Fitting a helical minibinder to a thioredoxin surface

The chemical problem at this site was how to cover greasy side chains while satisfying the polar groups scattered among them. The target, a thioredoxin from Actinomycetota, presents tryptophan, proline and methionine side chains around its active-site cysteines, mixed with loop backbone and charged residues. Burying such a surface pays only if the polar atoms that lose their water find new partners.

The target sequence was: MTSAGGAGGTVVRCPHCGTNNRVRPNATGTPRCAKCHQPLPWVVSADQATFQAETTSSVPVIVDFWAPWCGPCRMISPVLEKLAERYAGRLKVVKVNVDENQQLAQRYQAMSIPLLVLIEDGKEVDRQVGAVPQARLVDWIEPRLRPATGADAAGHNHS

The starting binder, 79 residues long, was: NLLELRKEFLEYEEVFIEYKKRNPKKPSKEAIIFNTFKNVINGLLYDGDFGLSDEDFEAYRRRMEEEMAEMRAEMEARR

Here is the predicted structure of the unmutated complex.
């Protein structure tokens, strides 16, 4: 069985069953694994051409402005991956490399990186400057999330 | 490695200051990179290395050298 040859989108590995899923921008829904139907951790990269589509979502979006040479950015990245998994179906993470996307960084008035911008309904509603511990990111994000459903809150296990 | 990185940052800072004088309305990329390095260096001086590896320090040095070279070249081309 092959998963090769899909059009567009980002490949996301399901943490429950290991199936690779192609995830495309979706303004109204959230991705679920095609095999096991669990919500998927939603982490994608965007550039100037794809940013609007990727940040248009029915769930809150954290935009992570980063660069490969930025050590603190690399310390935050695994935390964002864990949050995307923890809040699968309730949160989207969009990563923007500032070396390649100067106009986006200017649009959001980034003064330094890492910069995390929280977007709801296509608009910035808050931001976090610099690297902060996971507990602080949780405190920042959880009040913004819709209440968990049973599947969203508990449903990362397969048996 | 911190003292060497700090010495290189001071040189980078001098180049950046001159670059900004000649390009007061230039886009924020150079400022983002400069401020990020400034924040990292200051954090290392006061709060330690944030768990940074030798490879991370070398990446910072390489990026600073690249930025200095690019800014110097741009300033020379405008003379």
């Amino acid at each position: 069985m092959t998963s090769a040859g899909g059009a567009g989108g980002t490949v996301v590995r399901c943490p429950h069953c290991g199936t690779n899923n192609r995830v495309r921008p979706n303004a109204t829904g959230t991705p679920r694994c095609a095999k096991c139907h669990q919500p998927l951790p939603w982490v994608v990269s965007a550039d100037q051409a794809t940013f609007q589509a990727e940040t248009t979502s029915s769930v809150p979006v954290i935009v992570d402005f980063w660069a490969p040479w930025c050590g603190p950015c690399r310390m935050i990245s695994p935390v964002l991956e864990k949050l995307a998994e923890r809040y699968a179906g309730r949160l989207k993470v969009v990563k923007v490399n500032v070396d390649e996307n100067q106009q986006l960084a200017q649009r959001y008035q980034a003064m330094s990186i890492p910069l995390l911008v929280l977007i709801e309904d296509g608009k910035e509603v808050d931001r976090q400057v610099g690297a902060v511990p996971q507990a602080r990111l949780v405190d920042w994000i959880e009040p913004r999330l819709r209440p968990a459903t049973g599947a969203d809150a508990a449903g990362h296990n397969h048996s | 490695n911190l003292l060497e990185l700090r010495k290189e940052f001071l040189e980078y800072e001098e180049v950046f200051i001159e670059y900004k004088k000649r390009n007061p309305k230039k886009p924020s990329k150079e400022a983002i990179i400069f401020n990020t390095f400034k924040n990292v260096i200051n954090g290392l001086l006061y709060d330690g290395d944030f768990g940074l590896s030798d490879e991370d320090f070398e990446a910072y040095r390489r990026r600073m050298e690249e930025e200095m070279a690019e800014m110097r070249a741009e300033m020379e081309a405008r003379r």

All structures and outcomes here were computed, and none was checked by experiment. A script chose the substitutions, and each variant was compared with the parent, meaning the best design up to that point.

In the starting model, the binder's second helix lay along target W69, P72 and the A110 to I113 loop. Its third helix brought Y60 and R63 against W69 and made salt bridges from D56 to target R74 and from R63 to target D99.

The first step combined P27T and Y60L, and predicted binding went down. Binder P27, in the loop before the second helix, had rested on target Q106, while Y60 had covered W69 and C70 and hydrogen-bonded to the G71 backbone. Leucine lacks both the ring and the hydroxyl, but the variant could not be placed reliably on the target, and either substitution could have been responsible.

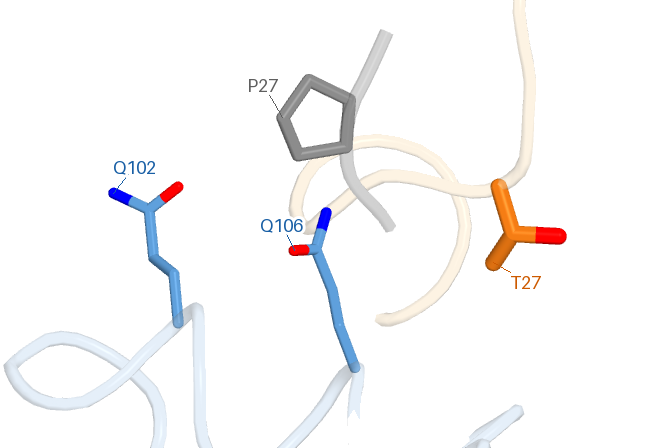
P27T near target Q102 and Q106, with the old side chain gray, the new one orange and target residues blue, as in all the close-ups. Here and below, any dashes link polar atoms that lie close in one sampled model; the discussion ignores those that don't recur across predictions.

Once S28N and N35L were made, the binder was predicted to grip more loosely than the parent. Loop residue S28 had no lasting contact, whereas N35, on the second helix, hydrogen-bonded to the backbone of target M111. A leucine side chain cannot make that bond, a plausible cost, although the model settled on no dependable arrangement to inspect.

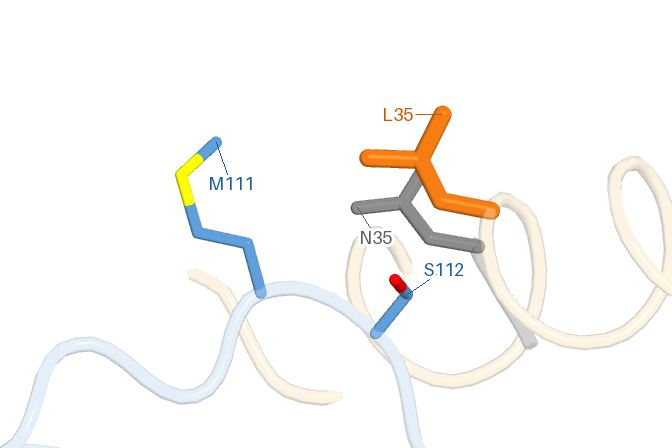
N35L beside target M111 and S112.

A31V, I32T and R63M together gave what was probably a worse binder, by prediction. On the second helix, A31 had grazed target M111 and I32 had lain against A110 and S112. Threonine offers less nonpolar surface, and methionine cannot replace R63's salt bridge to D99. With the docking uncertain, these possible losses could not be separated.

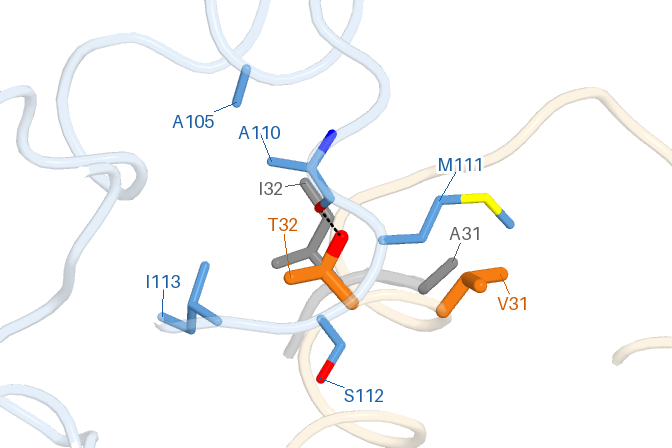
I32T and A31V near target A105 and the A110 to I113 loop.

The next step, S28Y with T36M, yielded a looser binder in the calculation. Binder T36 had done double duty, nestling against target W69 and I113 while hydrogen-bonding to the I113 backbone. Methionine is longer and has no hydroxyl, so I suspect it fitted poorly, though no trustworthy complex emerged and the bulky tyrosine at 28 was not cleared.

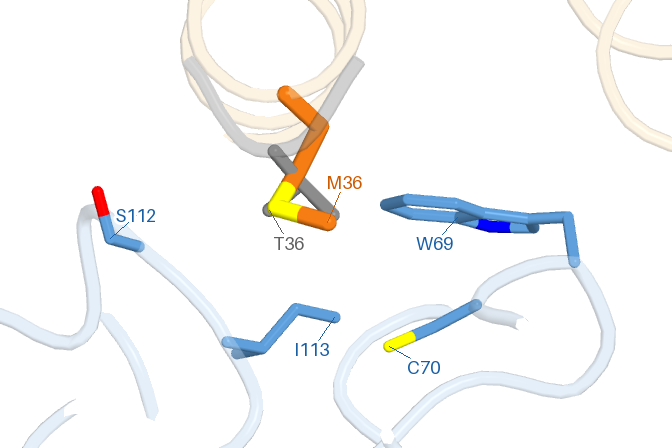
T36M among target W69, C70, S112 and I113.

With I32K and F50L, predicted binding dropped. Lysine put a charge where I32 had met target A110 and S112, while loop residue F50 had only brushed M75. Position 32 may need a nonpolar side chain, but the variant's placement was too doubtful to show it.

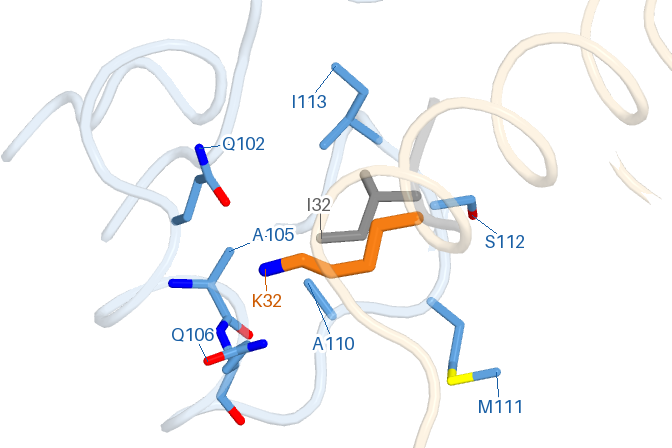
I32K near target Q102, A105, Q106 and A110 to I113.

For P27T with R63T, computed binding went down. Threonine is probably too short to reproduce R63's contact with target W69 and cannot form its salt bridge to D99. The proline next to Q106 was gone too, and again there was no credible binding geometry.

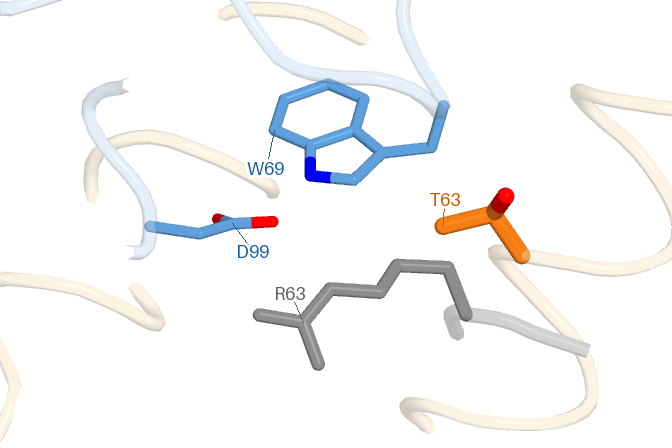
R63T near target W69 and D99.

After P27F, D56Q and Y60E, the expected grip was weaker than the parent's. Besides enlarging the residue facing target Q106, this step removed the charge that paired with R74 and swapped the ring on W69 and C70 for a carboxylate. No convincing complex formed, so the individual effects stayed hidden.

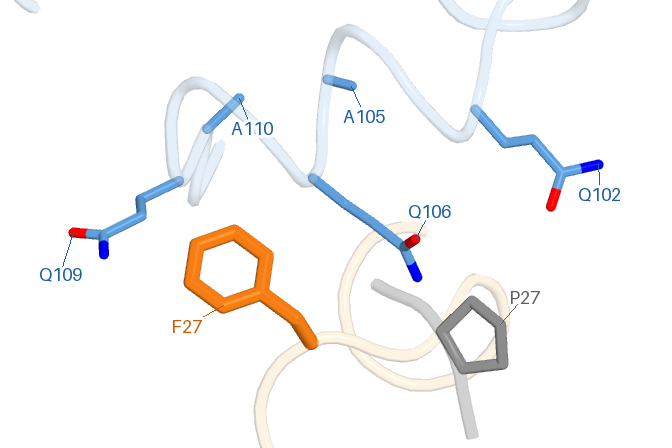
P27F near target Q102, A105, Q106, Q109 and A110.

I33V, F57M and R63K amounted to a probably neutral change in predicted binding. Binder V33 and K63 both still touched target W69, and position 57, on the third helix, stayed out of contact. The salt bridge from 63 to D99 disappeared, as did P27's contact with Q106, suggesting that this bridge was dispensable. The starting design remained the parent.

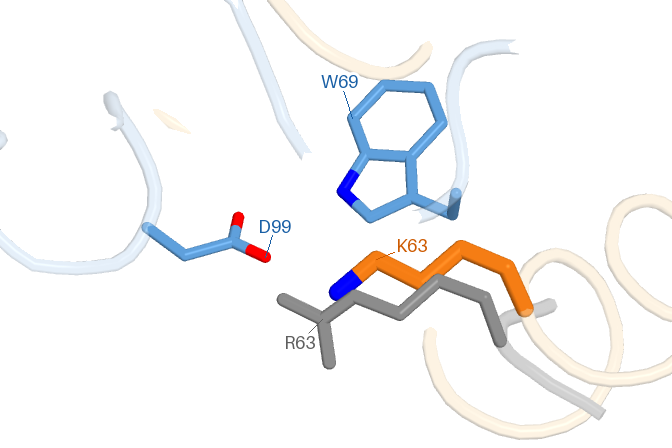
R63K near target W69 and D99.

R22V with P27F yielded a tighter predicted binder. Position 22, on the first helix, had no regular contact before or after. Where proline had reached only target Q106, phenylalanine spread over A105, Q106, Q109, A110 and M111, although I32 slipped off S112. A broad ring suits those small nonpolar faces and glutamine stems, and it was the likelier source of the gain. Its earlier poor showing may therefore have reflected D56Q and Y60E. Both substitutions were carried forward.

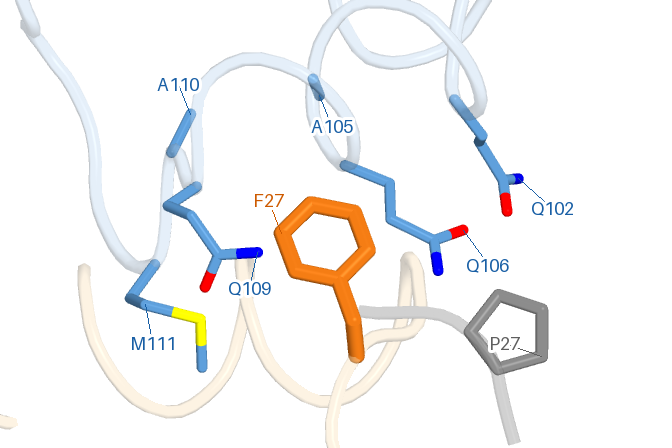
P27F with target Q102, A105, Q106, Q109, A110 and M111.

Given K25D and G43M, modelled binding fell. Loop position 25 stayed clear of the target. Methionine, replacing a noncontacting glycine on the second helix, only skimmed target A131, while F27 lost A105. The added bulk bought little and may have nudged the binder.

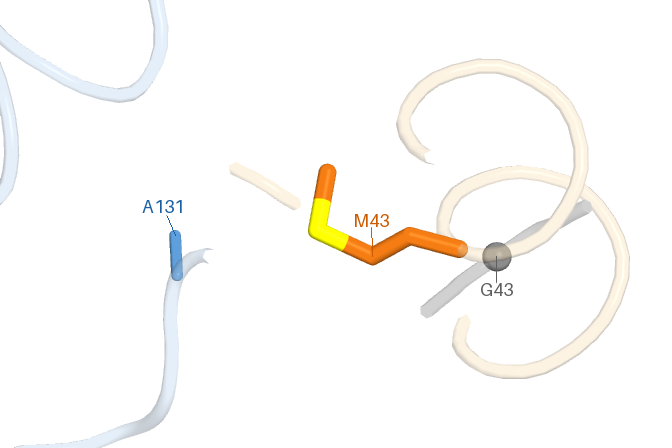
G43M beside target A131.

With I33M, G43M and D56Q, predicted binding went down. Binder M33 kept the contact with target W69 and M43 again grazed A131, but Q56 gave up the R74 salt bridge. F27 also left A105, K29 left Q102 and Y60 left W69. The recurring loss at A105 cast suspicion on G43M without isolating it.

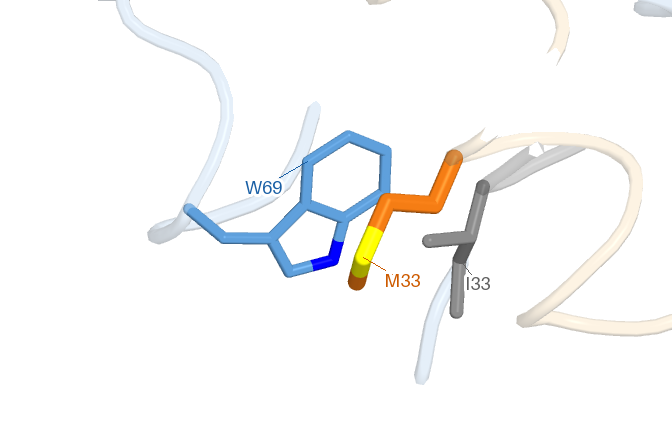
I33M beside target W69.

Once I33M and L52M were made, the binder was expected to hold more tightly than the parent. M33 stayed on target W69. In the loop before the third helix, L52 had made no consistent contact, but methionine reached G71 and P72, where its long, flexible chain could plausibly cover the proline ring. Nearby contacts shifted: K29 moved from Q102 to D99, I32 gained W69, and Y60 traded its W69 contact and backbone hydrogen bond for packing against G71. L52M offered the clearer explanation, and the pair went into the new parent.

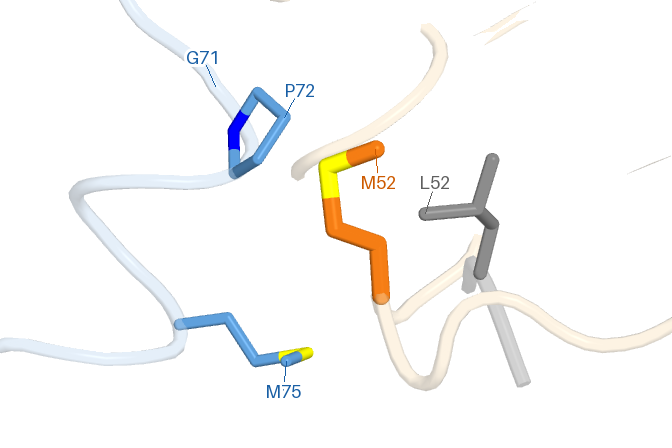
L52M near target G71, P72 and M75.

A31H, Y60E and R78A made a probably worse binder in the prediction. H31 skimmed target M111 as alanine had, and position 78, at the end of the third helix, touched nothing. E60 hydrogen-bonded to the G71 backbone but lost tyrosine's coverage of G71 and P72, and F27 let go of Q109. The polar contact seemed a poor exchange for the ring.

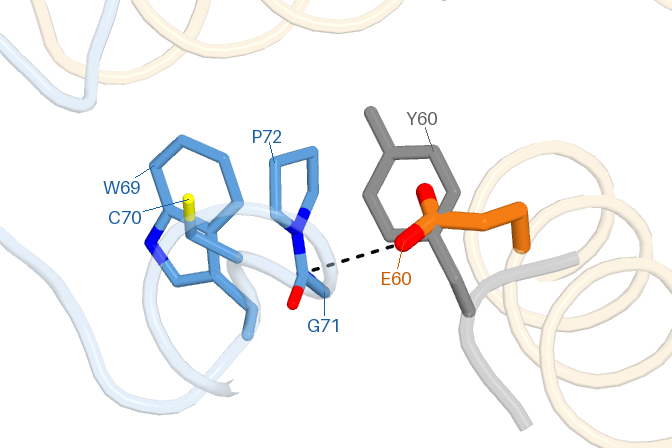
Y60E near target W69, C70, G71 and P72.

L5K with E30H yielded a looser computed binder. Neither position, on the first and second helices respectively, engaged the target before or after. Yet F27 lost target Q109, K29 lost D99 and I32 lost W69. An effect through the binder's own fold is possible, but the contacts did not reveal the cause.

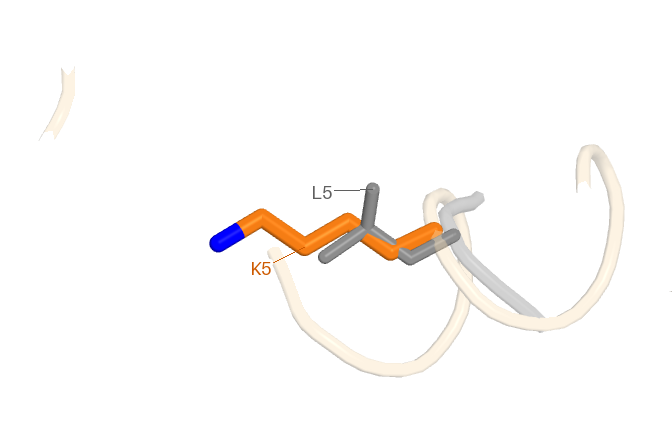
L5K, with no target residue close enough to be drawn.

With L3K, I17K and V40T, predicted binding rose. Both lysines were on the first helix, out of contact, and T40 on the second helix sat against target P72 just as the similarly shaped valine had. Elsewhere K29 formed a salt bridge with D99, and I32 gained M111. The benefit appeared indirect and could not be assigned to one substitution. All three were kept.

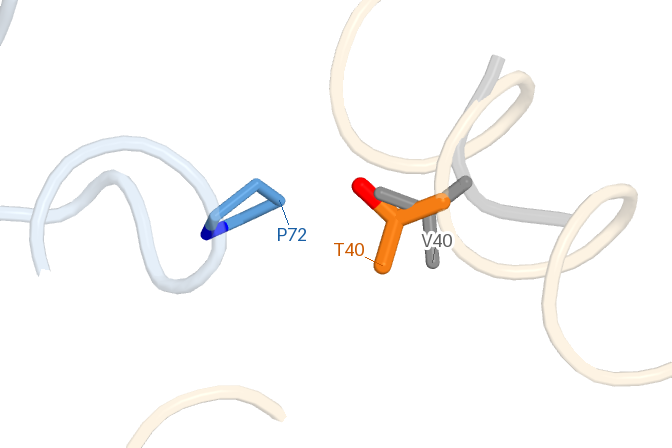
V40T beside target P72.

For K26I with F27N, predicted binding went down. Binder K26 had brushed target M111, and isoleucine lost even that. Asparagine at 27 made only glancing contact with Q106 and M111, abandoning the patch that phenylalanine had covered. This supported the inference that the position benefits from a large nonpolar face.

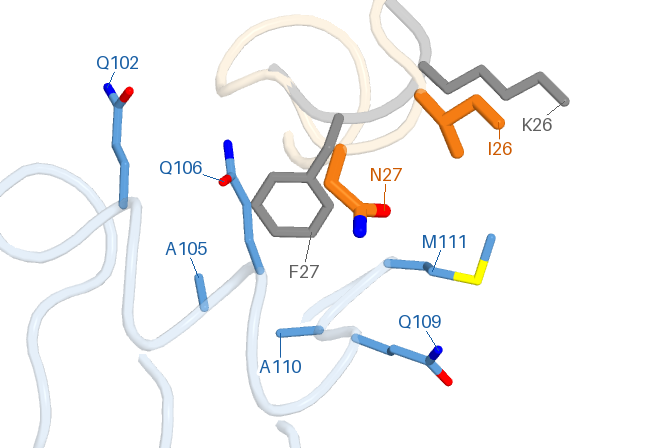
F27N and K26I near target Q102, A105, Q106 and Q109 to M111.

After N39R and G51K, the modelled grip was tighter than the parent's. On the second helix, arginine preserved asparagine's hydrogen bond to target S112 and also lay against V129, fitting its combination of a polar tip and a long aliphatic stem. Loop residue K51 merely grazed M75, as glycine had, while binder D49 gained a salt bridge to target R136. This variant became the parent.

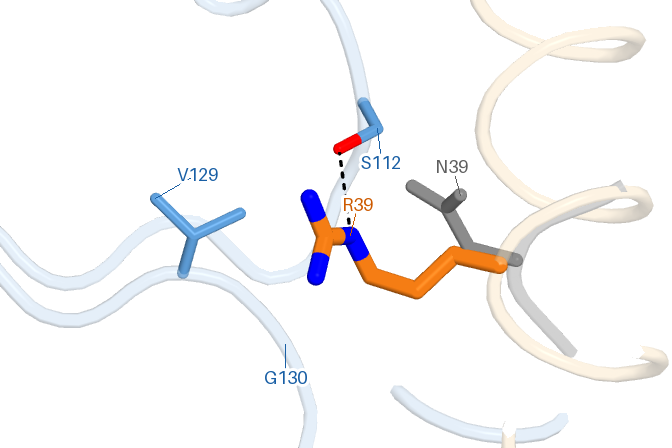
N39R near target S112, V129 and G130.

D56Q with Y60E was predicted to be a worse binder. By then D56 had no persistent partner, and glutamine only brushed target M75. Y60 had been covering W69, C70, G71 and P72, while glutamate offered just a hydrogen bond to the G71 backbone. Binder R63 gained a hydrogen bond to the W69 backbone but came close to the like-charged R74; I32 lost M111 and M52 lost G71. Removal of the aromatic ring was again the likelier culprit.

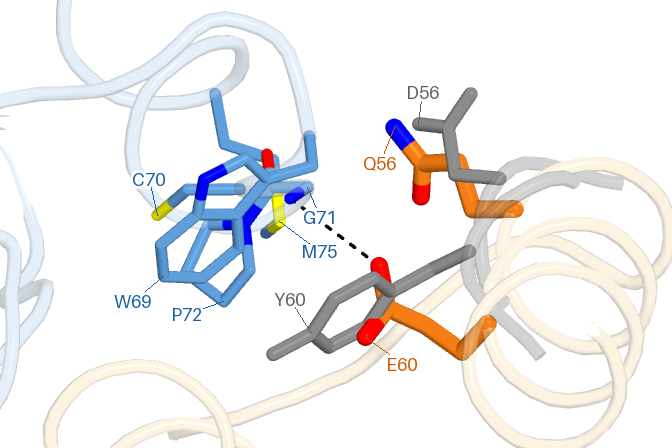
Y60E and D56Q near target W69 to P72 and M75.

F34M with R39N yielded a far looser predicted binder. Position 34, on the second helix, had no steady contact either way. N39 kept the hydrogen bond to target S112 but lost V129. The K29–D99 and D49–R136 salt bridges and I32's contact with M111 also went, and gains from F50 to P72 and D56 to R74 did not compensate. This argued for arginine at 39, although F34M may have contributed by disturbing the fold.

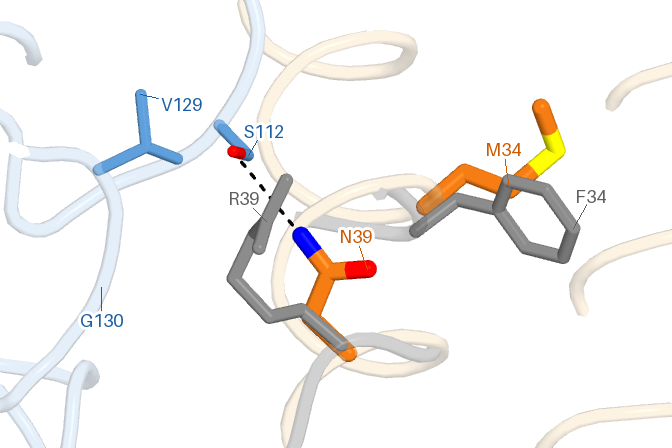
R39N and F34M near target S112, V129 and G130.

The best design overall was the one produced by the N39R and G51K step. It carried L3K, I17K, R22V, P27F, I33M, N39R, V40T, G51K and L52M, had a confidently modelled interface, and was predicted to bind far better than the start.

Its sequence was: NLKELRKEFLEYEEVFKEYKKVNPKKFSKEAIMFNTFKRTINGLLYDGDFKMSDEDFEAYRRRMEEEMAEMRAEMEARR

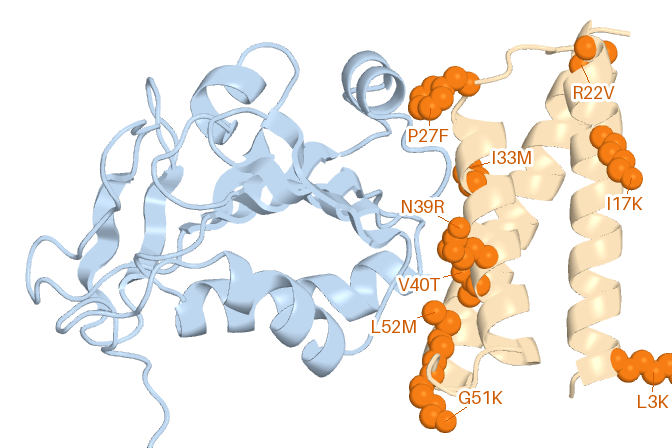
The whole final complex, with the target pale blue, the binder pale orange and side chains that differ from the start as orange spheres.

For this target, the predictions favor broad nonpolar coverage around a few backbone hydrogen bonds. On the binder, that means an aromatic ring at 27 over target A105, Q106, A110 and M111, tyrosine at 60 over W69 to P72, and methionine at 52 against G71, P72 and M75. Target W69 is further enclosed by hydrophobic residues at 32, 33 and 64 and a long side chain at 63, while valine or threonine at 40 meets P72. The compact polar residues N35 and T36 satisfy the M111 and I113 backbone, and arginine at 39 serves both S112 and V129. Salt bridges from K29 to D99 and D49 to R136 accompany the best model, whereas the original ones from 56 and 63 appear expendable.

The predictions disfavor small polar residues at 27, glutamate at 60, methionine at 43 and shortening R39. More tentatively, they argue against polar residues at 32 and losing the hydrogen-bonding groups at 35 and 36. Since substitutions always came in groups, these preferences remain inferences, firmest where several steps pointed the same way.